Mutational analysis of a nanobody against a LysR substrate-binding domain-containing protein

The target was a LysR substrate-binding domain-containing protein from Burkholderiales: MKDIAKRGKDPLAGPLKLGVIYTIAPYLLPALVRQVITKSPQMPLVLQENFTVKLLEMLRTGEIDCAILAEPFPDTGLALAPLYDEPFFAAVPSSHALAQQASVTAEQLKSETMLLLGNGHCFRDHVLEVCPEFARFSSDAEGIRKSFEGSSLETIKHMVAAGMGITLVPRLSVPKEALEPKKRGAEESFVKYLPVLDTRSDGSSLPPPTRRVVLAWRRSFTRYEAIAALRNAIYSCELPGVGRLS

The starting nanobody, numbered sequentially like the target, was: EVQLLESGGGEVQPGGSLRLSCAASGFTLSSYWMSWYRQAPGKQREWVSTIFYDDLTFYAESVKGRFTISRDNAKNTLYLQMSSLRAEDTAVYYCARDSGGRRFGDDDYDNVWGQGTLVTVKP

Computed backbone of the complex, before any changes:
């Protein structure tokens, strides 16, 4: 009877409520869900996508158990586990002069029209840290920037394909085939993805800027084994082009 | 203890080639971003190249097309193949286990560093 009661209190048994920011969820969750189904089938994920500010509120109220976020964000009292560092890529129209390069610098992007995610996306703020001038208007269509308020990153990539400007994207959002050696299909692509590199004012090179992706949960959360199982599942995901943190 | 040991530096004529090696111990090299940096006399240390966990490679503009970063996971060793060397490539070259998390313009590197190997390209 005692052994049956202990099995009914399996710390992995039962749903885990996970929030993920919009610029991570589409590119991480498919691999993560596959890993959790395989490794911890007794712990189904209850998933929600949202803005950083909303997920922080939901953590505080207990509406979710944990969240996958990108630093920096306002943080008081949360437990954090670093997951990976993720570089930025520039998405440029294939017809753009920059598309002929293998990489771009923030300096080269200063004169360009940038398409940005709307307010509330942590990724917008991270992009503006790379280059504050990225907040300039798109080409001649001043109203276009307002139409992107609250838009998804995938919508902005389509606007780049239409020649309406340039954007920055996280590495995991870059299609796998876009980074492969030139093929027949690559000639038909309307978007080129280029690594973003950094330089000092004297022109000396700095490594690519990154965002740090973390798992966050309330310190009072008691299902520690569930958090550990989730971290292990994330570490088991194939995440091309990121720096895993263990 | 985690250690990085560079070798293969030396003197070379302009247009020549060198291959730098970095032997890693105390950790599995393929689990990390691995980088080369260099520091010329009187200048700040600058980034040269990075190889990512999935073999994606990045290069500084000044070395692109001339330098190739690679690794041998079985030997736990990082390489930098340098060709078409120029006088401005003269520097101490450092192997690094890259810590990541770097913001734009950030000079603060919490990397694990090797001791460096000197490359001199004669004028």
């Amino acid at each position: 009877m005692k052994d049956i009661a202990k099995r009914g209190k399996d710390p992995l048994a039962g749903p885990l409520k996970l929030g993920v920011i919009y610029t991570i969820a589409p590119y991480l969750l498919p691999a993560l869900v596959r890993q959790v189904i395989t490794k911890s089938p007794q712990m189904p994920l209850v998933l929600q996508e949202n803005f950083t500010v909303k997920l922080l509120e939901m953590l505080r109220t207990g509406e979710i158990d944990c969240a996958i976020l990108a630093e920096p964000f306002p943080d008081t009292g949360l437990a954090l586990a670093p997951l990976y560092d993720e570089p930025f890529f520039a998405a440029v129209p294939s017809s753009h002069a920059l598309a002929q390069q293998a990489s771009v610098t923030a300096e080269q992007l200063k004169s360009e029209t940038m398409l940005l995610l709307g307010n509330g996306h942590c990724f917008r703020d991270h992009v503006l840290e790379v280059c504050p001038e990225f907040a300039r208007f798109s080409s001649d269509a001043e109203g276009i920037r307002k139409s992107f308020e609250g838009s998804s990153l995938e919508t902005i990539k389509h606007m780049v394909a239409a020649g309406m400007g340039i954007t920055l994207v996280p590495r995991l959002s870059v299609p796998k085939e876009a980074l492969e050696p030139k093929k027949r299909g690559a000639e038909e692509s309307f978007v080129k993805y280029l690594p973003v590199l950094d330089t000092r004012s004297d022109g000396s090179s700095l490594p690519p800027p990154t965002r740090r992706v973390v798992l966050a949960w309330r310190r009072s959360f008691t299902r520690y084994e569930a958090i550990a199982a989730l971290r292990n599942a994330i570490y088991s995901c194939e995440l091309p082009g990121v720096g895993r943190l263990s | 203890e985690v250690q990085l040991l560079e070798s293969g530096g030396g003197e070379v004529q302009p247009g020549g080639s060198l291959r730098l090696s970095c032997a890693a111990s105390g950790f599995t090299l393929s689990s990390y971003w691995m980088s080369w940096y260099r520091q010329a006399p009187g200048k700040q240390r600058e980034w040269v190249s990075t190889i990512f966990y999935d073999d994606l490679t990045f290069y500084a503009e000044s070395v692109k097309g001339r330098f190739t970063i690679s690794r041998d996971n079985a030997k736990n060793t990082l390489y930098l193949q340098m060709s078409s060397l120029r006088a401005e490539d003269t520097a101490v070259y450092y192997c690094a286990r890259d810590s990541g998390g770097r913001r734009f313009g950030d000079d603060d590197y919490d990397n694990v560093w090797g001791q460096g190997t000197l490359v001199t390209v004669k004028p």

All structures and outcomes reported here were computed, and no affinity was measured.

The first mutant was Phe52Leu + Gly105Leu. In the starting nanobody, which served as the initial template, CDR2 residue Phe52 lay against target Pro87 and Gly241, and the backbone of CDR3 residue Gly105 hydrogen-bonded to target Asp198. The predicted consequence for complex formation was a loss. Leu52 retained only Gly241, Leu105 lacked the hydrogen bond, and framework residues Gln44 and Arg45 lost their bonds to target Arg200. Either mutation could have been responsible, and neither was kept.

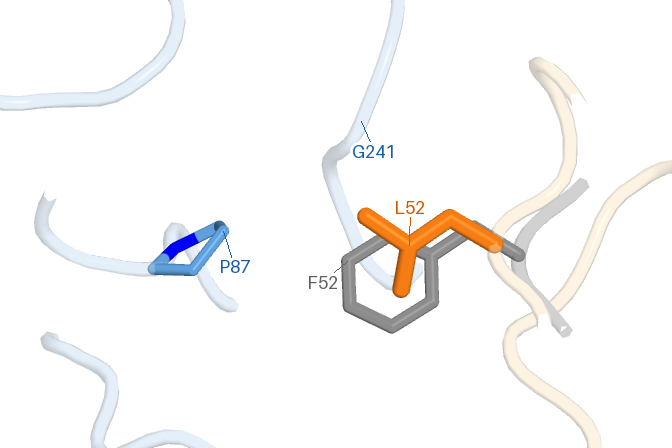
Phe52Leu is shown with target Pro87 and Gly241, with the old side chain gray, the new one orange and target residues blue. Dashes in these pictures mark polar contacts in a single prediction; a bond that most other predictions lack is treated as absent in the text.

Gly100Arg + Gly101Arg replaced adjacent CDR3 glycines. Gly100 had grazed target Asp85, Thr210 and Arg212, while the Gly101 backbone had hydrogen-bonded to Asp85 and Thr210. Applied to the template, the pair strongly disfavored predicted binding and was discarded. Neither arginine could be placed reliably, but this closely apposed stretch of loop may have lacked room for two long side chains.

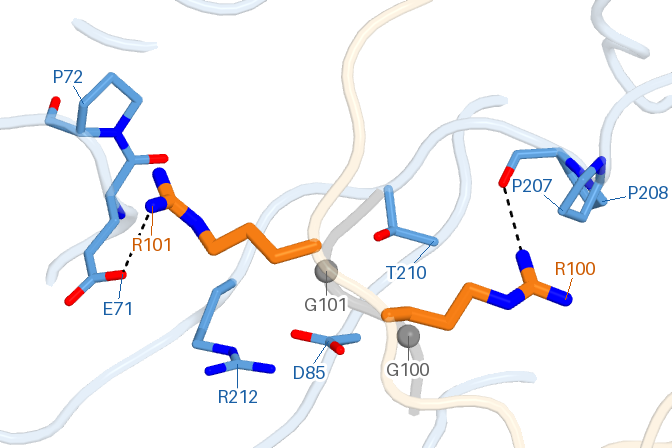
Gly100Arg + Gly101Arg is shown with target residues including Asp85, Thr210 and Arg212.

Tyr109Trp enlarged a CDR3 ring that rested on target Pro207. According to the prediction, the mutant was no better or worse at holding the target, so Tyr109 stayed. The indole reached target Leu206 as well as Pro207, but extra hydrophobic contact here apparently added little.

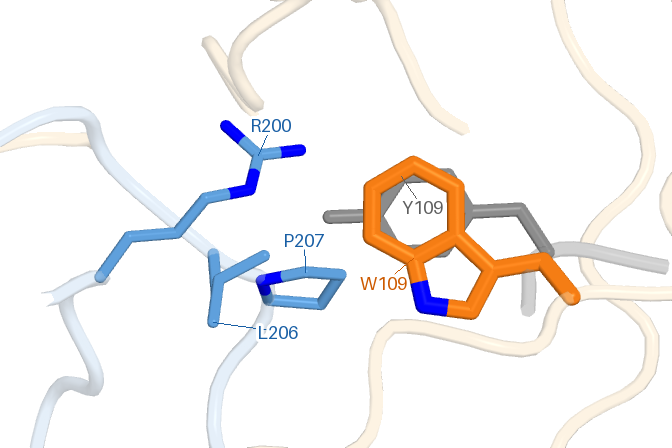
Tyr109Trp is shown with target Arg200, Leu206 and Pro207.

Tyr53Phe removed the hydroxyl from a CDR2 residue lying against target Arg244. It made essentially no difference to modelled complex formation and was not retained. Phe53 kept the contact, suggesting that the ring alone sufficed. Binder Arg102 gained contacts, including a salt bridge to target Asp198, without evident net benefit.

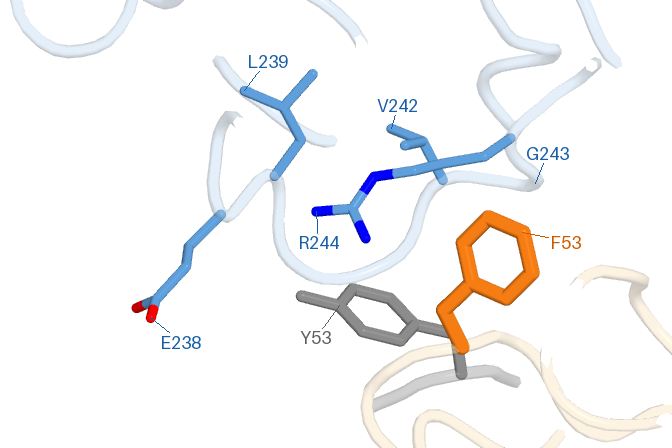
Tyr53Phe is shown with target residues including Val242, Gly243 and Arg244.

Leu56Tyr altered a CDR2 residue in contact with target Phe89. The mutation favored predicted binding, and this mutant became the template. Tyr56 kept Phe89 and also reached target Leu179, so the larger ring probably covered this hydrophobic patch more fully. New hydrogen bonds from binder Tyr53 and Glu61 to target Arg244 and Ser103, respectively, may have contributed.

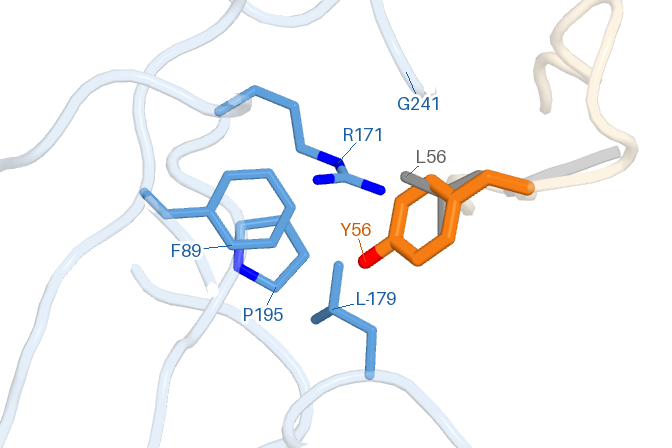
Leu56Tyr is shown with target residues including Phe89, Leu179 and Pro195.

Phe104His changed a CDR3 ring that touched target Ala106, Glu129, Val130, Asp198 and Pro209. The mutant was predicted to hold the target about as well as the template, which was kept. His104 rested on Glu129 alone, and the contacts did not explain why so much could be given up without cost.

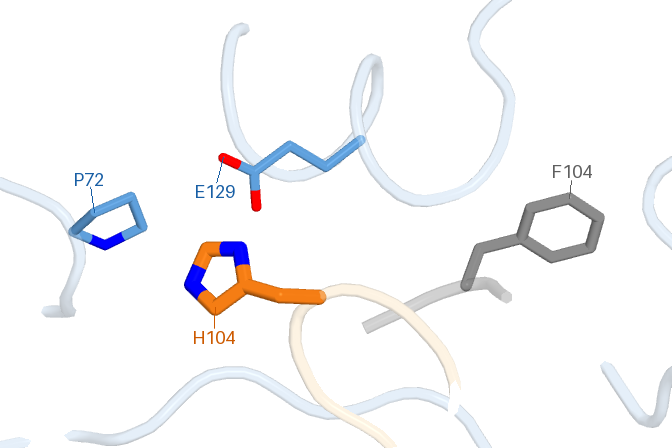
Phe104His is shown with target Pro72 and Glu129, with the old binder superposed on the new pose.

Trp33Ile + Phe52Tyr + Phe104Leu involved all three CDRs. Trp33 in CDR1 had covered target Asp85, Pro87, Thr210, Val242 and Gly243 and hydrogen-bonded to the Val242 backbone, while Phe52 and Phe104 made the contacts described above. The computed result was a gain in complex formation, and all three mutations entered the template. The nanobody settled into a different pose, with Ile33 against target Leu245 and Leu104 against target Asp198. Tyr52 hydrogen-bonded to Asp85 and contacted Gly243 and Leu245. The smaller residue at 33 may have let the tyrosine hydroxyl reach the carboxylate, although no mutation was tested alone.

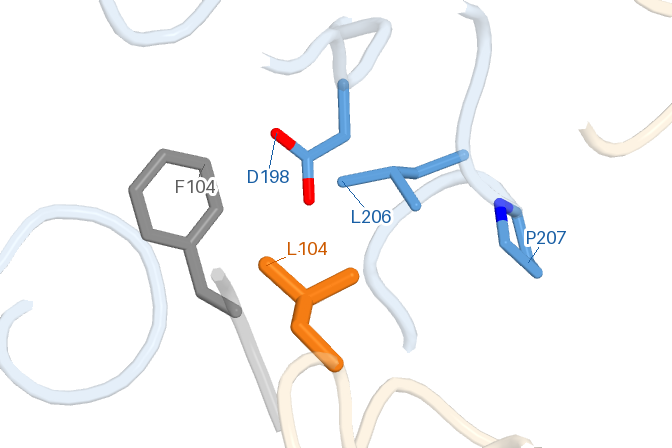
Phe104Leu is shown with target Asp198, Leu206 and Pro207, with the old binder superposed on the new pose.

Ser31Tyr placed a ring at a CDR1 position that had no consistent target contact. In the model it strongly disfavored binding, and it was dropped. Tyr31 met target Arg244, but the nanobody moved and its Ile33 left target Leu245. The added contact was probably made at the expense of the template's overall fit.

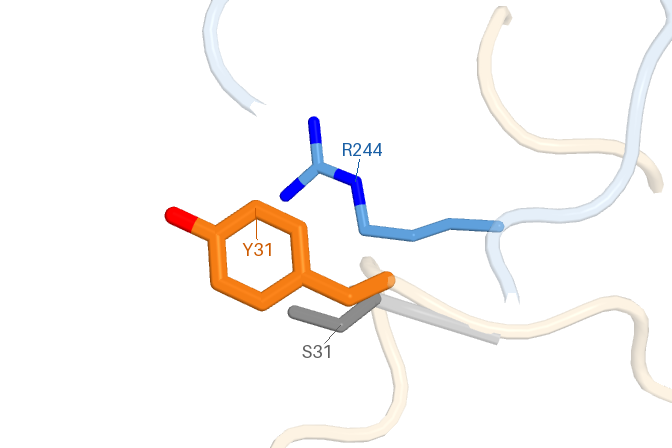
Ser31Tyr is shown with target Arg244, with the old binder superposed on the new pose.

Tyr53Thr + Tyr56Leu + Asp98Leu replaced two CDR2 rings and a CDR3 residue with no regular target partner. Tyr53 had touched target Ser246, and Tyr56 target Gly241 and Val242. The mutant was predicted to be worse at holding the target and was set aside. In an altered pose, Thr53 hydrogen-bonded to the Gly241 and Val242 backbones, Leu56 returned to target Phe89 and Leu179, and Leu98 made only glancing contact. The separation of binder Ile33 from target Leu245, and of binder Tyr52 from target Asp85, may have outweighed these additions.

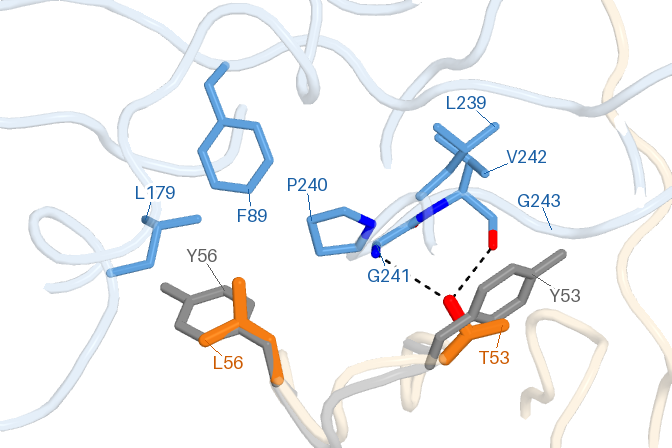
Tyr53Thr + Tyr56Leu is shown with target residues including Phe89, Leu179, Gly241 and Val242, with the old binder superposed.

Tyr52His + Tyr53Ile + Ser99Gly removed the tyrosine bonded to target Asp85, its neighbor on target Ser246, and a CDR3 serine that skimmed target Arg212. The predicted effect on complex formation was a large loss, leaving the template unchanged. The nanobody repositioned, with His52 against target Pro87 and bonded to the backbone of target Gly241. Ile53 made marginal contact, and the Gly99 backbone bonded to Arg212. Histidine may have been too short to substitute for tyrosine at Asp85, but its effect was not isolated.

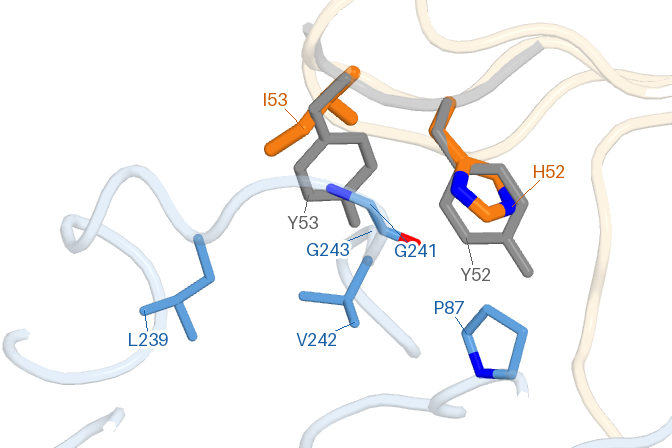
Tyr52His + Tyr53Ile is shown with target residues including Pro87 and Gly241, with the old binder superposed.

Ser99Thr + Leu104Phe changed the serine near target Arg212 and restored the original ring at 104, where leucine had touched only target Asp198. Applied to the template, the pair favored predicted binding and was carried forward. The Thr99 backbone hydrogen-bonded to Arg212, Phe104 spanned target Ala106, Val130 and Asp198, and binder Arg103 formed a salt bridge with target Glu129. Fuller hydrophobic coverage, a loop steadied by the branched threonine, or both could have accounted for the gain.

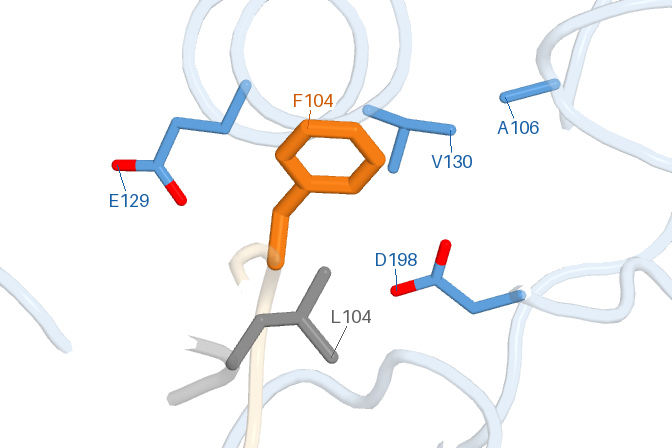
Leu104Phe is shown with target Ala106, Glu129, Val130 and Asp198, with the old binder superposed.

In Ile33Leu + Tyr52Asp + Tyr109Gln, the first two positions had shared target Leu245, Tyr52 had also bonded to target Asp85, and Tyr109 had no lasting contact. According to the prediction, the mutant was much worse at holding the target, and it was rejected. In a rearranged complex, Leu33 lay along target Gly241 to Gly243, Asp52 paired with target Arg171, and Gln109 brushed target Pro207. An acid at 52 would be expected to avoid Asp85, which may have driven the movement.

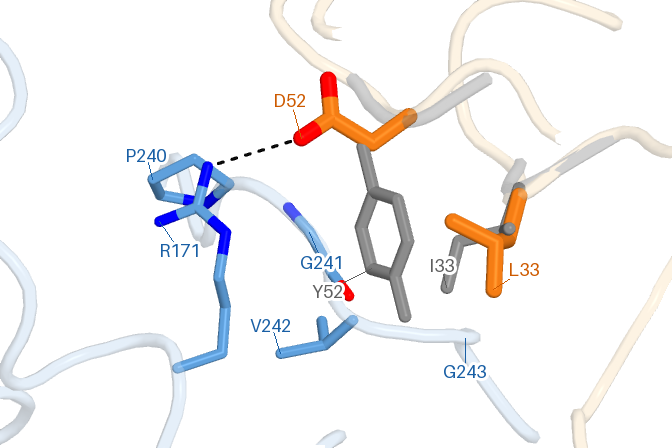
Ile33Leu + Tyr52Asp is shown with target Arg171 and Pro240 to Gly243, with the old binder superposed.

Arg103Glu reversed the charge of the CDR3 residue paired with target Glu129. The computed consequence for complex formation was a large loss, so arginine stayed. Glu103 scarcely reached Glu129, the pose changed, and binder Ile33 and Tyr52 parted from target Leu245 and Asp85. Replacing attraction with repulsion appeared to unsettle the interface well beyond the mutated site.

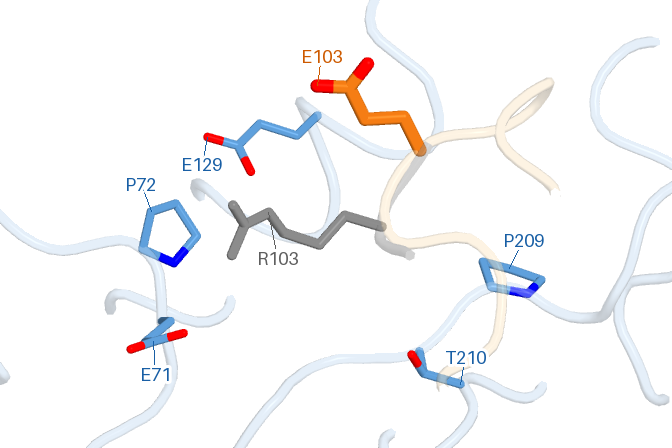
Arg103Glu is shown with target residues including Glu71, Pro72 and Glu129.

Asp54Trp + Tyr56Leu + Arg103Trp replaced CDR2 residues touching target Arg244 and target Gly241 and Val242, respectively, along with the partner of target Glu129. The combination strongly disfavored modelled binding and was not adopted. No dependable structure emerged, so the cause remained uncertain, although tryptophan at 103 could not have preserved the salt bridge.

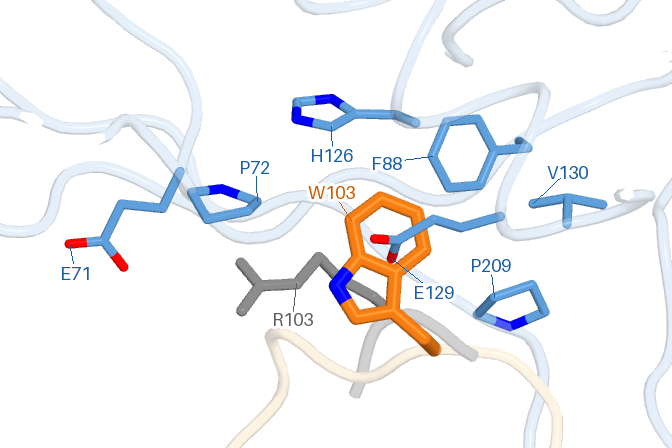
Arg103Trp is shown with target residues including Glu71, His126, Glu129 and Val130.

Phe58Ser + Gly101Glu + Arg103Val altered a CDR2 ring on target Pro87 and Gly243, the glycine whose backbone bonded to target Asp85, and the same arginine. The mutant was predicted to hold the target far less well and was discarded. In a displaced pose, Ser58 and Val103 hardly met the target, while Glu101 sat close to target Glu71. Reduced packing, charge repulsion and the missing salt bridge were all plausible contributors.

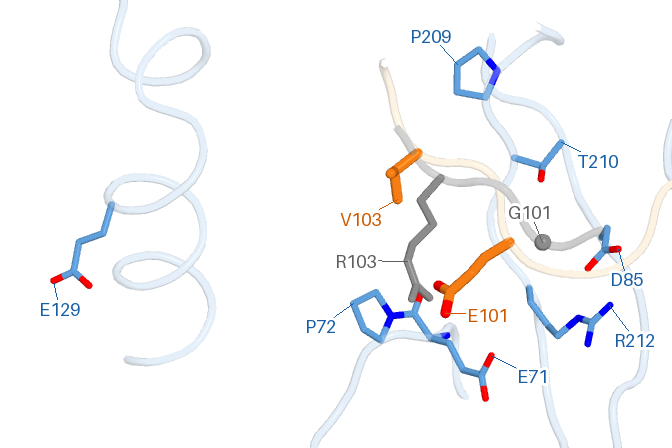
Gly101Glu + Arg103Val is shown with target residues including Glu71, Asp85 and Glu129.

Tyr53Thr alone removed a ring that, in this template, only grazed target Arg244 and Ser246. The predicted result for complex formation was a loss, and tyrosine was retained. Thr53 hydrogen-bonded to the backbone of target Gly241, and binder Tyr109 regained target Pro207, so the contacts did not account for the decline. Since phenylalanine had been tolerated and every mutant with threonine or isoleucine here fared worse, an aromatic residue may have suited the loop better than a β-branched one.

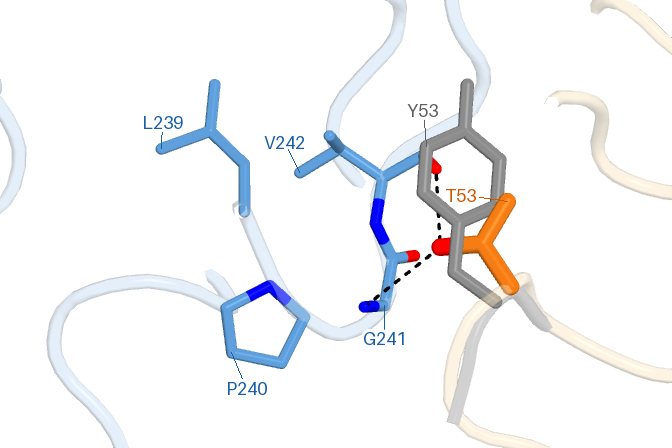
Tyr53Thr is shown with target Leu239 to Val242, with the old binder superposed.

The best design overall carried Trp33Ile + Phe52Tyr + Leu56Tyr + Ser99Thr. It was predicted to bind far better than the starting nanobody, with a confidently modelled interface, and its sequence was: EVQLLESGGGEVQPGGSLRLSCAASGFTLSSYIMSWYRQAPGKQREWVSTIYYDDYTFYAESVKGRFTISRDNAKNTLYLQMSSLRAEDTAVYYCARDTGGRRFGDDDYDNVWGQGTLVTVKP

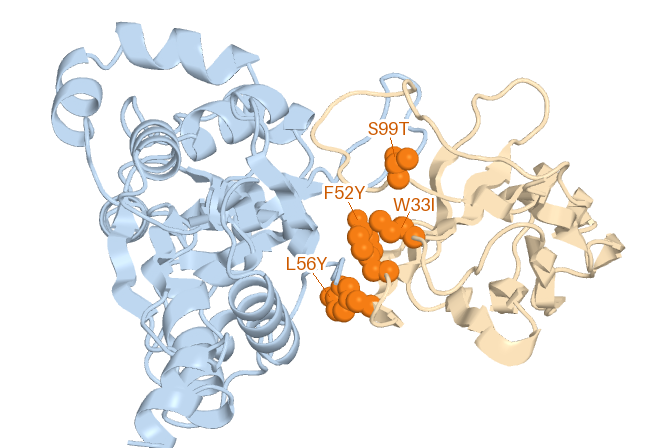
The final complex is shown with the target pale blue, the binder pale orange and side chains that differ from the start as orange spheres.

Taken together, the predictions favored a binder with Ile33 against target Leu245 and Tyr52 hydrogen-bonded to target Asp85, flanked by aromatic residues at 53, 56 and 58. In CDR3 they favored threonine at 99 and glycines at 100 and 101, with backbone bonds from 99 to target Arg212 and from 101 to Asp85. Binder Arg102, Arg103 and Asp107 complemented target Asp198, Glu129 and Arg200, respectively, although only Arg103 was tested. Position 104 suited a ring, with phenylalanine covering target Ala106 and Val130 and histidine tolerated in an earlier template. Framework residues Gln44 to Trp47, never mutated, held target Arg200 and Ser204 to Pro208. The predictions argued against an acid at 103, tyrosine at 31 and threonine at 53 and, from combined mutations only, against large charged residues at 100 and 101 or replacement of Tyr52. Once Ile33 was seated on Leu245, no mutant that displaced it recovered the predicted binding through new contacts elsewhere.